Substitutions in an antibody Fv against a T9SS sorting domain protein

The target was a T9SS type A sorting domain-containing protein from the FCB group of bacteria.

Target sequence: MESYAGLTENDLSKITTVPNPFVVSSRFEVGAYGLEKTIQFHFLPPKCTIRIFNISGDLIQTIEHTNETSIDTWNLQSYNGQEVAFGVYFYHVDAQGIGEHIGKMAIIK

Starting Fv: VH: EVKLVESGGGLVQPGGSLSLSCAASGFKFKLLSMTWVRQPPGKALEWLALIVPIENELTTEYSASVKGRFTISRDNSQSILYLQMNALRAEDSATYYCTRLPFSFDAKDYWGQGTTLTVSS VL: DIQMTQSPASLSVSVGETVTITCRATKNYEPFLAWYQQKQGRSPQLLVYAASKLADGVPSRFSGSGSGTQFSLRINSLQSEDFGNYYCQHHNLFTATFGGGTKLEIK

The predicted pose of the binder on its target:
């Protein structure tokens, strides 16, 4: 009986973010010559939707992951292109036919 | 088969307390956000409380109408959702449902049959 | 708390007609908007999730649409089994607020 959606061989609980916390420094703002201001999601299912929320539950950004890899990135910008504030953020991974995962990450100075 | 069964409703005097439970089966209960919803007779559905698994922790949130009086909790080993209700008032009289939030991973959403609470003197 | 305004509160229509029910939110909740049908004496049933996707087993005469703060449920060619109450719901990680409901009666 296969009545429960999301029962698969994939284990969404392995999904994680790197770095966490993300530490903002002047070196990360060098651009093309230095480190990128990004957070990586690892162990993603081949297709999923990643949604990022602030602590108030406001939607900050949506990432449609469709490239069939296990990694995608967030450039620390809102859907309006504004850099996000320091703080705690939550992310929701929604993988149709597989399941979901909710994690947290921090952006600090 | 996904199944949600609420129990624990009954008749309570104003100011009293009651604990509701919801037995879940047929899905990976511990992975899902769960919620309590109520419906007074002849009235609209009202969301009450939400419990969200975030990594290894559970986060709870409440509607303003019940915050401070109601407590949502869960036992993942037994797949049971709870609602502890204190300081009950006449306006808390309703049918109480447990359910899960309808995200895209499952195109179905399941509701229990509900359990009825009546608060009267 | 976040507010959902659902209209109309009630509607009396004939079989075969097309109806539209609307839901307005105080914040942008796309795509976390769902629609439910509830027949008298029954638990609610999911019709639409993510604003526009039909739940399994829901007839194609139902459709959801909308973005930002305004959303609609459309029922084409109304059937006698479609009468009952309809609710919109927004949700995110921390809230799950319902609209006030629409009672759909067969004329």
């Amino acid at each position: 009986m296969e009545s429960y959606a999301g029962l698969t061989e994939n284990d969404l609980s392995k999904i994680t973010t790197v770095p966490n916390p993300f530490v903002v420094s002047s070196r990360f703002e060098v651009g093309a010559y230095g480190l990128e201001k990004t957070i990586q999601f690892h162990f993603l299912p081949p297709k999923c939707t990643i949604r990022i929320f602030n602590i108030s539950g406001d939607l900050i950004q949506t990432i449609e992951h469709t490239n069939e890899t296990s990694i995608d990135t967030w450039n620390l910008q809102s859907y309006n292109g504004q850099e996000v504030a320091f703080g705690v953020y939550f992310y929701h991974v929604d993988a149709q036919g597989i399941g979901e995962h909710i994690g947290k990450m921090a952006i600090i100075k | 088969e996904v199944k949600l069964v609420e129990s624990g409703g009954g008749l309570v005097q104003p100011g009293g307390s009651l604990s509701l439970s919801c037995a879940a089966s047929g899905f990976k209960f511990k992975l899902l956000s769960m919620t309590w919803v109520r419906q007074p007779p002849g009235k609209a559905l009202e969301w009450l409380a939400l419990i969200v698994p975030i990594e290894n922790e559970l986060t709870t949130e409440y509607s303003a109408s019940v915050k401070g009086r109601f407590t949502i909790s869960r036992d993942n080993s037994q797949s049971i959702l709870y609602l502890q209700m204190n300081a009950l008032r006449a306006e808390d009289s309703a049918t109480y449902y447990c359910t899960r939030l309808p995200f895209s991973f499952d195109a179905k959403d399941y509701w229990g049959q509900g359990t009825t609470l009546t608060v009267s003197s | 708390d976040i507010q959902m305004t659902q209209s109309p509160a009630s509607l009396s229509v004939s079989v075969g007609e097309t109806v539209t029910i609307t839901c307005r939110a105080t914040k942008n909740y796309e795509p976390f908007l769902a629609w439910y049908q509830q027949k008298q004496g029954r638990s609610p049933q999911l019709l639409v999730y993510a604003a526009s996707k039909l739940a399994d087993g829901v007839p194609s005469r139902f459709s959801g649409s909308g973005s930002g703060t305004q959303f609609s449920l459309r029922i084409n060619s109304l059937q006698s089994e479609d009468f009952g109450n309809y609710y919109c719901q927004h949700h995110n990680l921390f809230t799950a607020t319902f609209g006030g409901g629409t009672k759909l009666e067969i004329k």

All structures and binding effects described here came from computation, and none was measured.

The first trial substituted E to F at position H:55 and S to N at position H:104. (H: and L: mark the binder's heavy and light chains, each numbered sequentially; target residues have no prefix.) H:E55 had hydrogen-bonded to the backbone of I102 and K104, and H:S104 to D94. With both introduced, predicted binding weakened sharply. The variant could not be placed reliably on the target. Disrupted hydrogen bonding was a plausible cause, though either substitution could have been responsible.

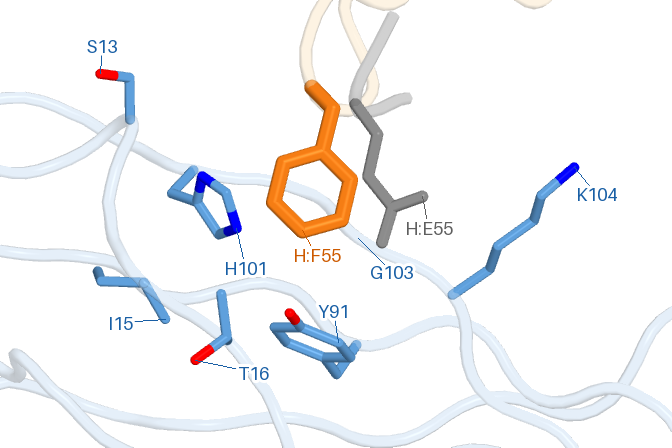
E to F at position H:55 near H101, G103 and K104, with the old side chain gray, the new one orange and target residues blue. Dashes in these pictures mark polar contacts in a single prediction; the description keeps to bonds found in a majority of the models.

The second trial combined F to L at position H:27 with F to D at position L:94. H:F27 had no consistent target contact, while L:F94, in CDR-L3, lay against G57 and F90. Following these substitutions, the binder was predicted to bind much more weakly. No dependable complex emerged. Burying a carboxylate beside F90 would probably be costly, although H:L27 might also have disturbed its own loop.

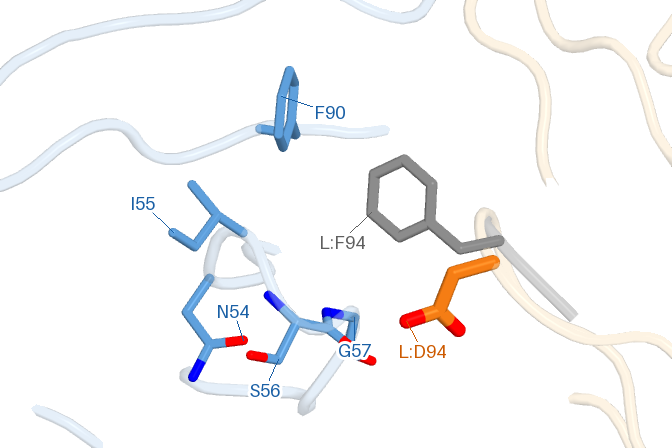
F to D at position L:94, overlaid on the parent's pose beside G57 and F90.

The third trial changed the same ring beside G57 and F90 alone, F to M at position L:94. Predicted affinity went down, and the binding geometry was uncertain. Methionine is hydrophobic but flexible, so side-chain shape probably mattered here as well as nonpolar character.

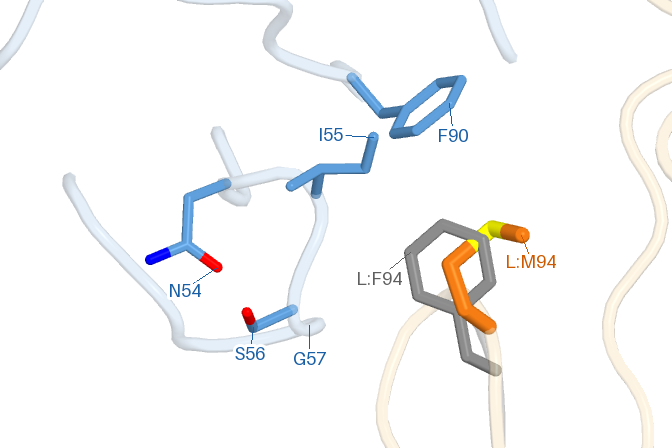
F to M at position L:94 beside S56, G57 and F90.

The fourth trial made L to S at position H:32 and L to T at position L:93. H:L32 had rested against E100, and L:L93 among F53, F90, H92 and I102. With these in place, modelled binding weakened greatly, and no trustworthy arrangement was found. Smaller, more polar residues likely left the surface poorly filled, especially its aromatic patch.

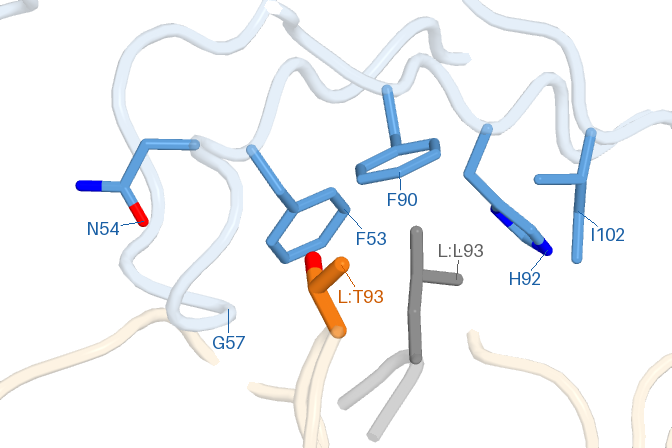
L to T at position L:93, overlaid on the parent's pose among F53, F90, H92 and I102.

The fifth trial paired I to K at position H:54 with F to S at position H:103. H:I54 had covered F90, I102 and G103, and H:F103 had met H92 and E100. Afterward, the binder was expected to bind far more weakly, with no well-defined complex. A charge over a hydrophobic patch and the loss of a ring could each have contributed.

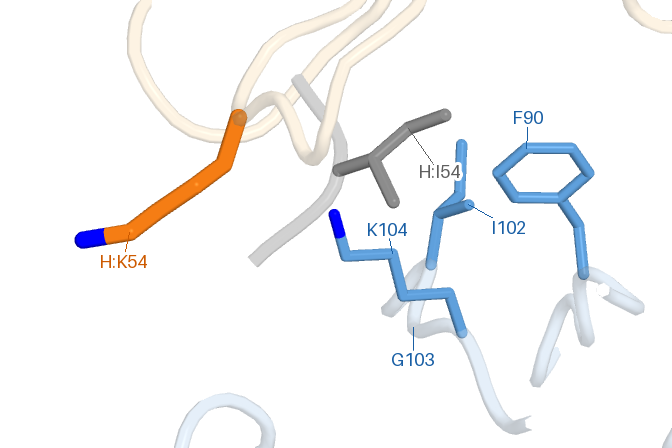
I to K at position H:54, overlaid on the parent's pose near F90, I102 and K104.

The sixth trial substituted F to L at position L:32, where the CDR-L1 ring had touched R51 and F53. Predicted affinity went up, and this variant became the parent sequence. Leucine kept both neighbors and reached L59, while H:F103 gained contacts with R51 and F53. Backbone hydrogen bonds from H:S104 to D94 and H:F105 to G97 were lost. The smaller side chain may have let both chains settle more closely around F53.

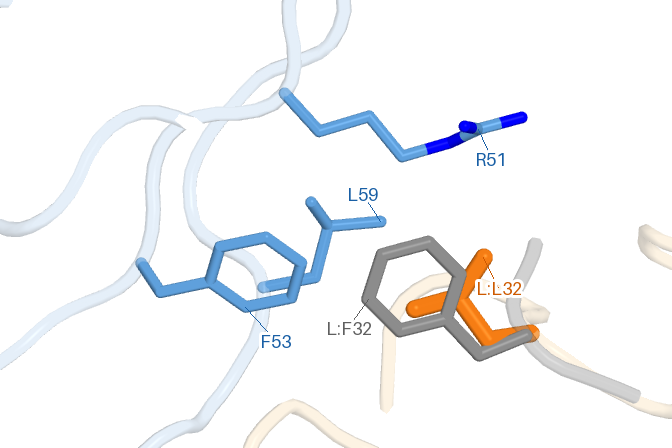
F to L at position L:32 near R51, F53 and L59, with the old binder overlaid on the new pose.

The seventh trial introduced F to K at position H:29 and P to K at position H:53. H:F29 had no lasting target contact, and H:P53 only grazed I102. With both lysines, predicted binding improved, and both entered the parent sequence. H:K29 lay against E9, while H:K53 remained marginal. The backbones of H:K30 and H:L32 gained hydrogen bonds to E9 and E100, respectively. Positive charge near acidic residues or a shifted CDR-H1 might have helped, but neither substitution was tested alone.

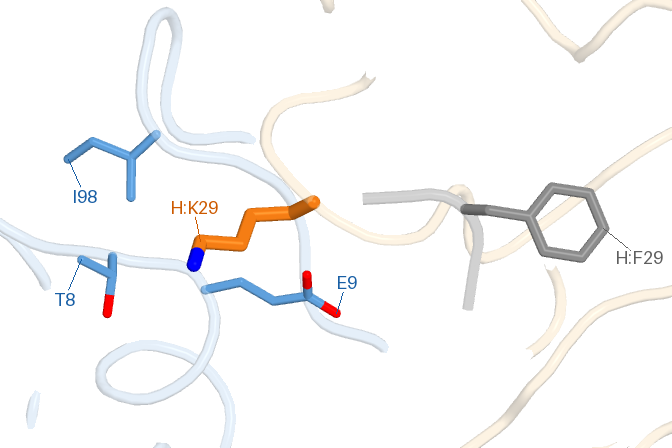
F to K at position H:29 near E9 and I98, with the old binder overlaid on the new pose.

The eighth trial made I to Y at position H:54 and E to D at position H:55. In CDR-H2, H:I54 had touched F90, I102 and G103, while H:E55 bonded to the backbone of I102 and K104. Following the pair, the binder was predicted to bind more weakly. Tyrosine met F90, I102 and K104, but aspartate merely brushed I102, and a salt bridge from H:E57 to K104 did not compensate. The bulkier ring or shorter acid probably disrupted pairing with the target strand.

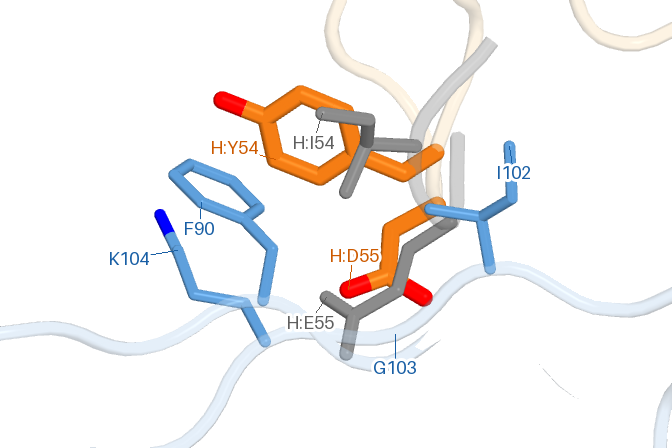
I to Y at position H:54 and E to D at position H:55 beside F90, I102, G103 and K104.

The ninth trial combined L to I at position H:31, which had skimmed E100, with F to L at position L:94, which had touched S56, G57 and F90. Predicted affinity stayed about the same, so the parent sequence was retained. H:I31 remained peripheral, L:L94 kept only G57, and L:N92 gained contact with D58. Branched leucine may have fitted better than methionine had, though the parent sequence also differed.

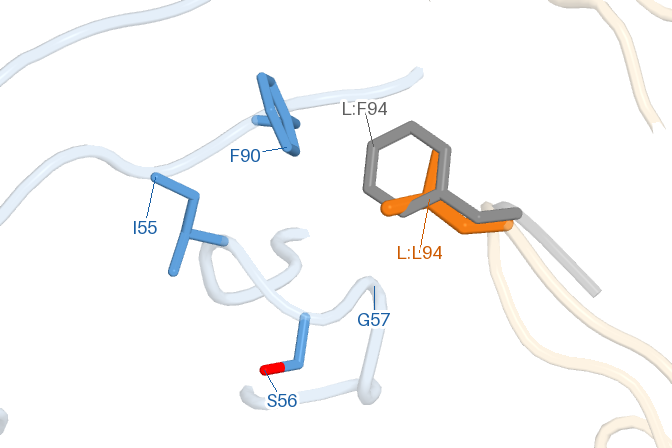
F to L at position L:94 near S56, G57 and F90.

The tenth trial substituted L to K at position H:32 and F to S at position H:103. H:L32 had lain along E100, H101 and I102, with a backbone hydrogen bond to E100, and H:F103 against F53 and H92. With these introduced, computed binding weakened. Lysine touched only E100, without a salt bridge, and serine scarcely reached D94 and E100. Lost packing at either site could explain the decline.

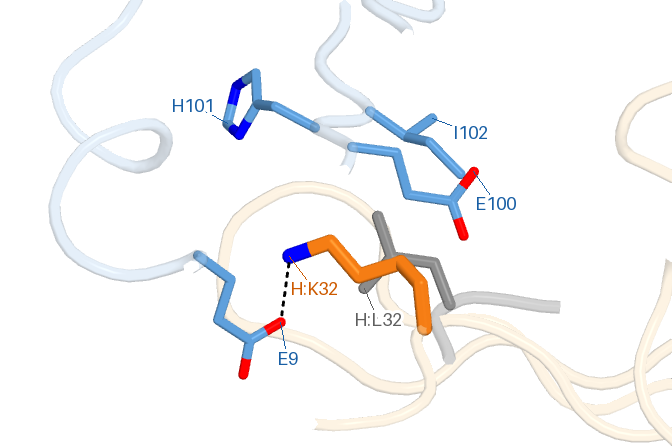
L to K at position H:32 near E100, H101 and I102.

The eleventh trial made F to R at position H:105 and N to L at position L:92. H:F105 had covered G99 and bonded to D94 through its backbone, while L:N92 touched G57 and hydrogen-bonded to D58. Following these substitutions, the binder was expected to bind more weakly. Arginine instead bonded to Q96, and leucine made only glancing contacts. The Q96 bond apparently did not make up for those lost to the aspartates.

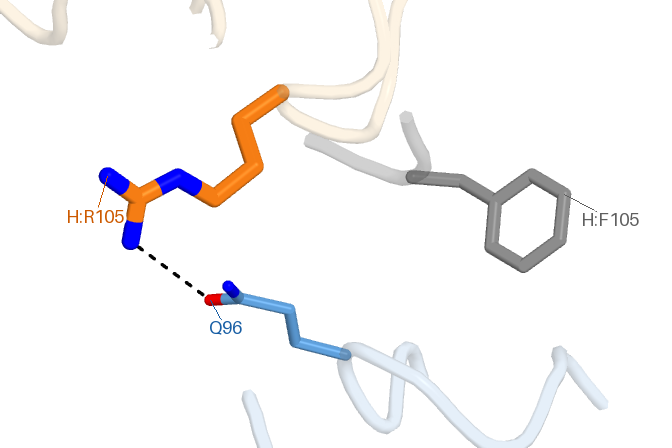
F to R at position H:105 near Q96, with the old binder overlaid on the new pose.

The twelfth trial paired F to Y at position H:103 with E to N at position L:30. H:F103 had touched F53 and H92, and L:E30 had met L59 and Y79, bonding to the latter through its backbone. Predicted affinity went up, and both substitutions joined the parent sequence. Tyrosine lay against R51, H92 and D94. Asparagine kept L59, while L:Y29 took over Y79 and L:P31 reached L59. A hydroxyl-bearing ring may have suited its polar neighbors, or removing a charge near L59 may have helped.

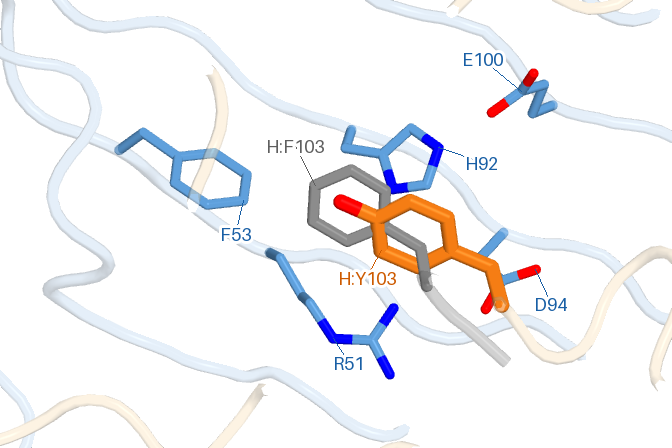
F to Y at position H:103 among R51, F53, H92 and D94.

The thirteenth trial introduced K to Q at position H:53, which had grazed I102, and N to H at position L:30, which had touched L59. With both present, predicted binding stayed about the same, and neither was kept. Glutamine was equally marginal, suggesting that lysine was not essential there. Histidine added Y79, but L:Y29 lost it, and H:K30 left E9.

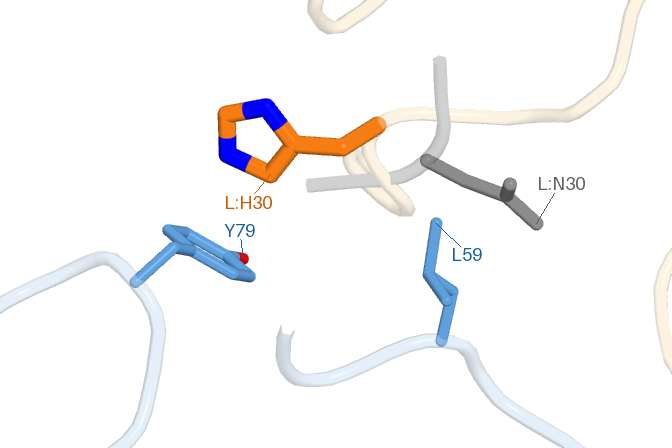
N to H at position L:30 beside L59 and Y79.

The fourteenth trial combined N to E at position L:28 with N to H at position L:30. The asparagines had brushed Y79 and rested against L59, respectively. Afterward, the binder was predicted to bind about as strongly as before, and the parent sequence stood. Glutamate made no stable contact, and histidine took Y79 in place of L:Y29. Contacts here seemed readily exchanged.

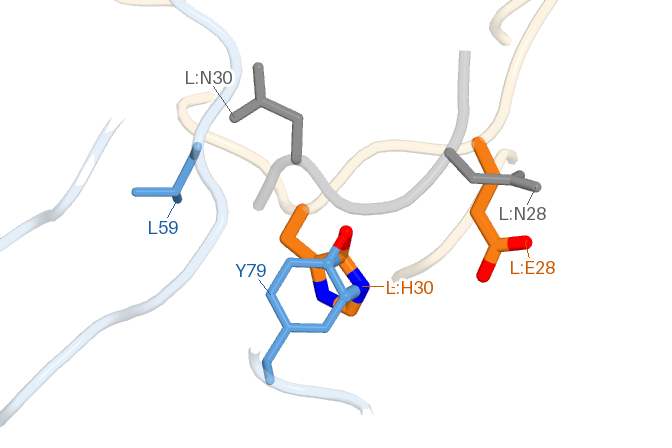
N to E at position L:28 and N to H at position L:30 near L59 and Y79.

The fifteenth trial made N to V at position L:28 and Y to D at position L:29, which had met Y79 lightly and closely, respectively. Predicted affinity was essentially unchanged, so neither was adopted. Valine had no regular partner, aspartate still touched Y79, and a salt bridge from L:K27 to D58 disappeared. This edge of the interface appeared tolerant of varied chemistry.

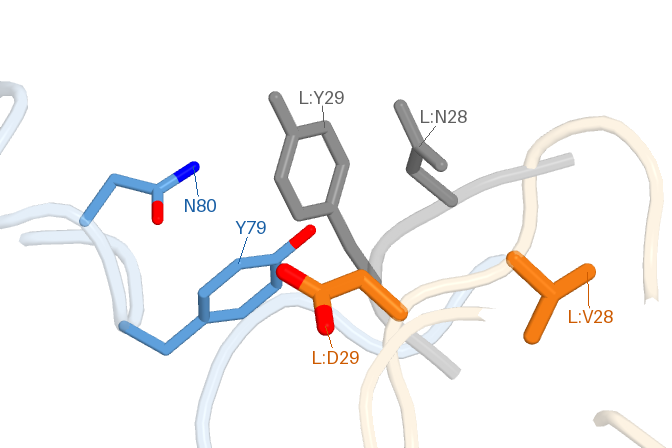
N to V at position L:28 and Y to D at position L:29 near Y79 and N80.

The sixteenth trial substituted Y to G at position H:103, where the ring had lain against R51, H92 and D94. With glycine introduced, modelled binding weakened. The position lost contact, H:F105 moved to R51 and F53, and the backbone bonds of H:L32 and H:S104 vanished, although H:K29 gained a salt bridge to D94. The ring likely both filled space and steadied CDR-H3, consistent with the earlier serine variants.

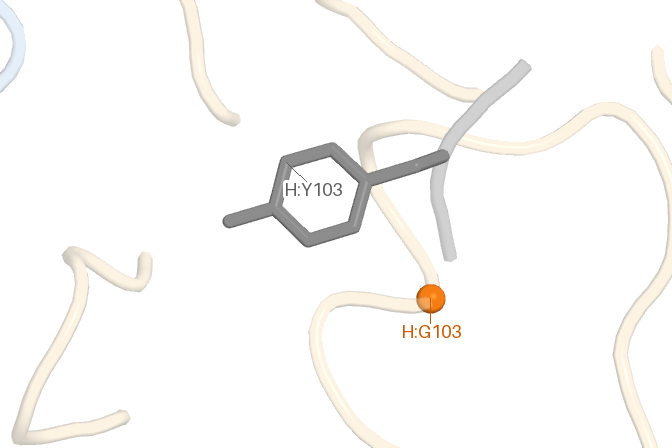
Y to G at position H:103, with the old binder overlaid on the new pose and no target residue near enough to draw.

The seventeenth trial paired S to K at position H:104 with F to G at position L:94. H:S104 had bonded to D94 through its backbone, and L:F94 had covered S56, G57 and F90. Following these substitutions, the binder was predicted to bind much more weakly, and its placement was unresolved. Lysine may have crowded the site despite its complementary charge, and glycine offered no side chain to cover F90.

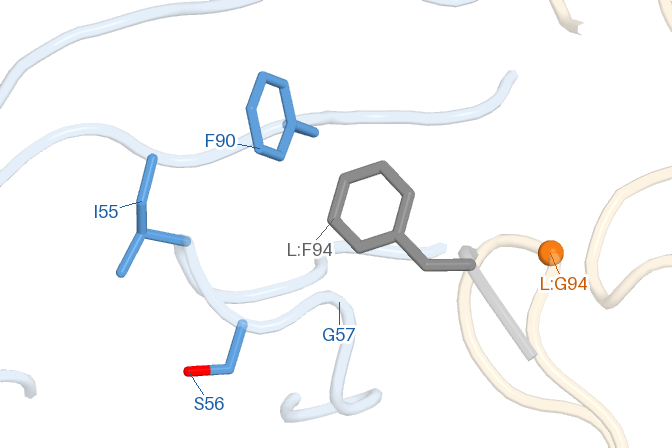
F to G at position L:94, overlaid on the parent's pose beside S56, G57 and F90.

The eighteenth trial introduced F to K at position H:105 and N to Y at position L:92. H:F105 had touched G99 and E100 with its backbone bonded to D94, and L:N92 had hydrogen-bonded to G57 and D58. Predicted affinity fell steeply. Lysine met only Q96 and tyrosine only D58, while CDR-H1 lost its bonds to E9 and E100. As in the eleventh trial, lost packing and hydrogen bonds probably mattered, but the two positions could not be separated.

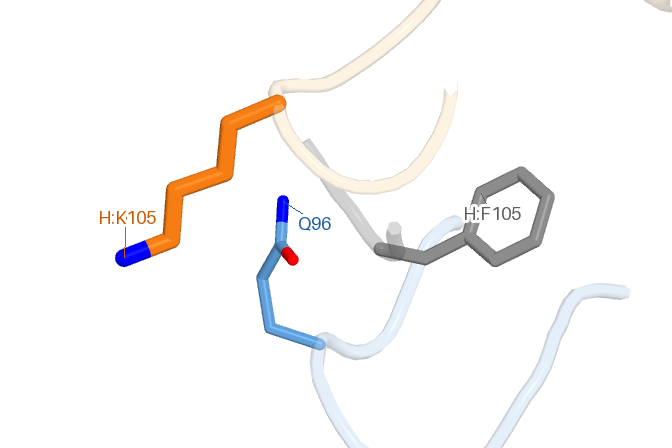
F to K at position H:105 near Q96, with the old binder overlaid on the new pose.

The best design overall came from the twelfth trial and carried H:K29, H:K53, H:Y103, L:N30 and L:L32. Its interface was modelled with confidence, and its predicted binding was far stronger than that of the starting Fv.

Final Fv: VH: EVKLVESGGGLVQPGGSLSLSCAASGFKKKLLSMTWVRQPPGKALEWLALIVKIENELTTEYSASVKGRFTISRDNSQSILYLQMNALRAEDSATYYCTRLPYSFDAKDYWGQGTTLTVSS VL: DIQMTQSPASLSVSVGETVTITCRATKNYNPLLAWYQQKQGRSPQLLVYAASKLADGVPSRFSGSGSGTQFSLRINSLQSEDFGNYYCQHHNLFTATFGGGTKLEIK

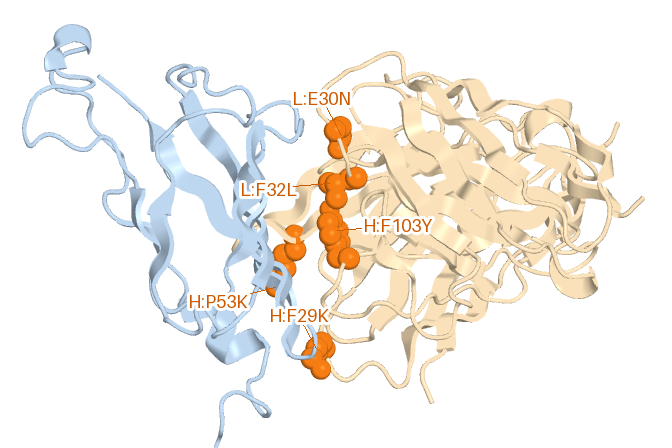
The final complex, with the target pale blue, the binder pale orange and side chains that differ from the start as orange spheres.

The predictions favored nonpolar cover for the target's F53, F90 and I102, supplied by leucines at L:32 and L:93, isoleucine at H:54 and phenylalanine at L:94, where leucine seemed tolerable. They also favored a ring at H:103 against R51, H92 and D94, phenylalanine at H:105 over G99, and leucine at H:32 along E100 to I102. Around this core, the preferred designs kept hydrogen bonds from H:E55 to the backbone of I102 and K104, from L:N92 to G57 and D58, and from the backbone of H:S104 and H:F105 to D94. H:31, H:53 and L:28 to L:30 appeared more permissive.

The predictions disfavored shrinking core side chains to glycine or small polar residues, putting charges against the hydrophobic patch, and placing lysine or arginine at H:32, H:104 or H:105 despite the acids nearby. Most of these preferences were inferred from paired substitutions; only leucine over phenylalanine at L:32, phenylalanine over methionine at L:94, and tyrosine over glycine at H:103 were isolated.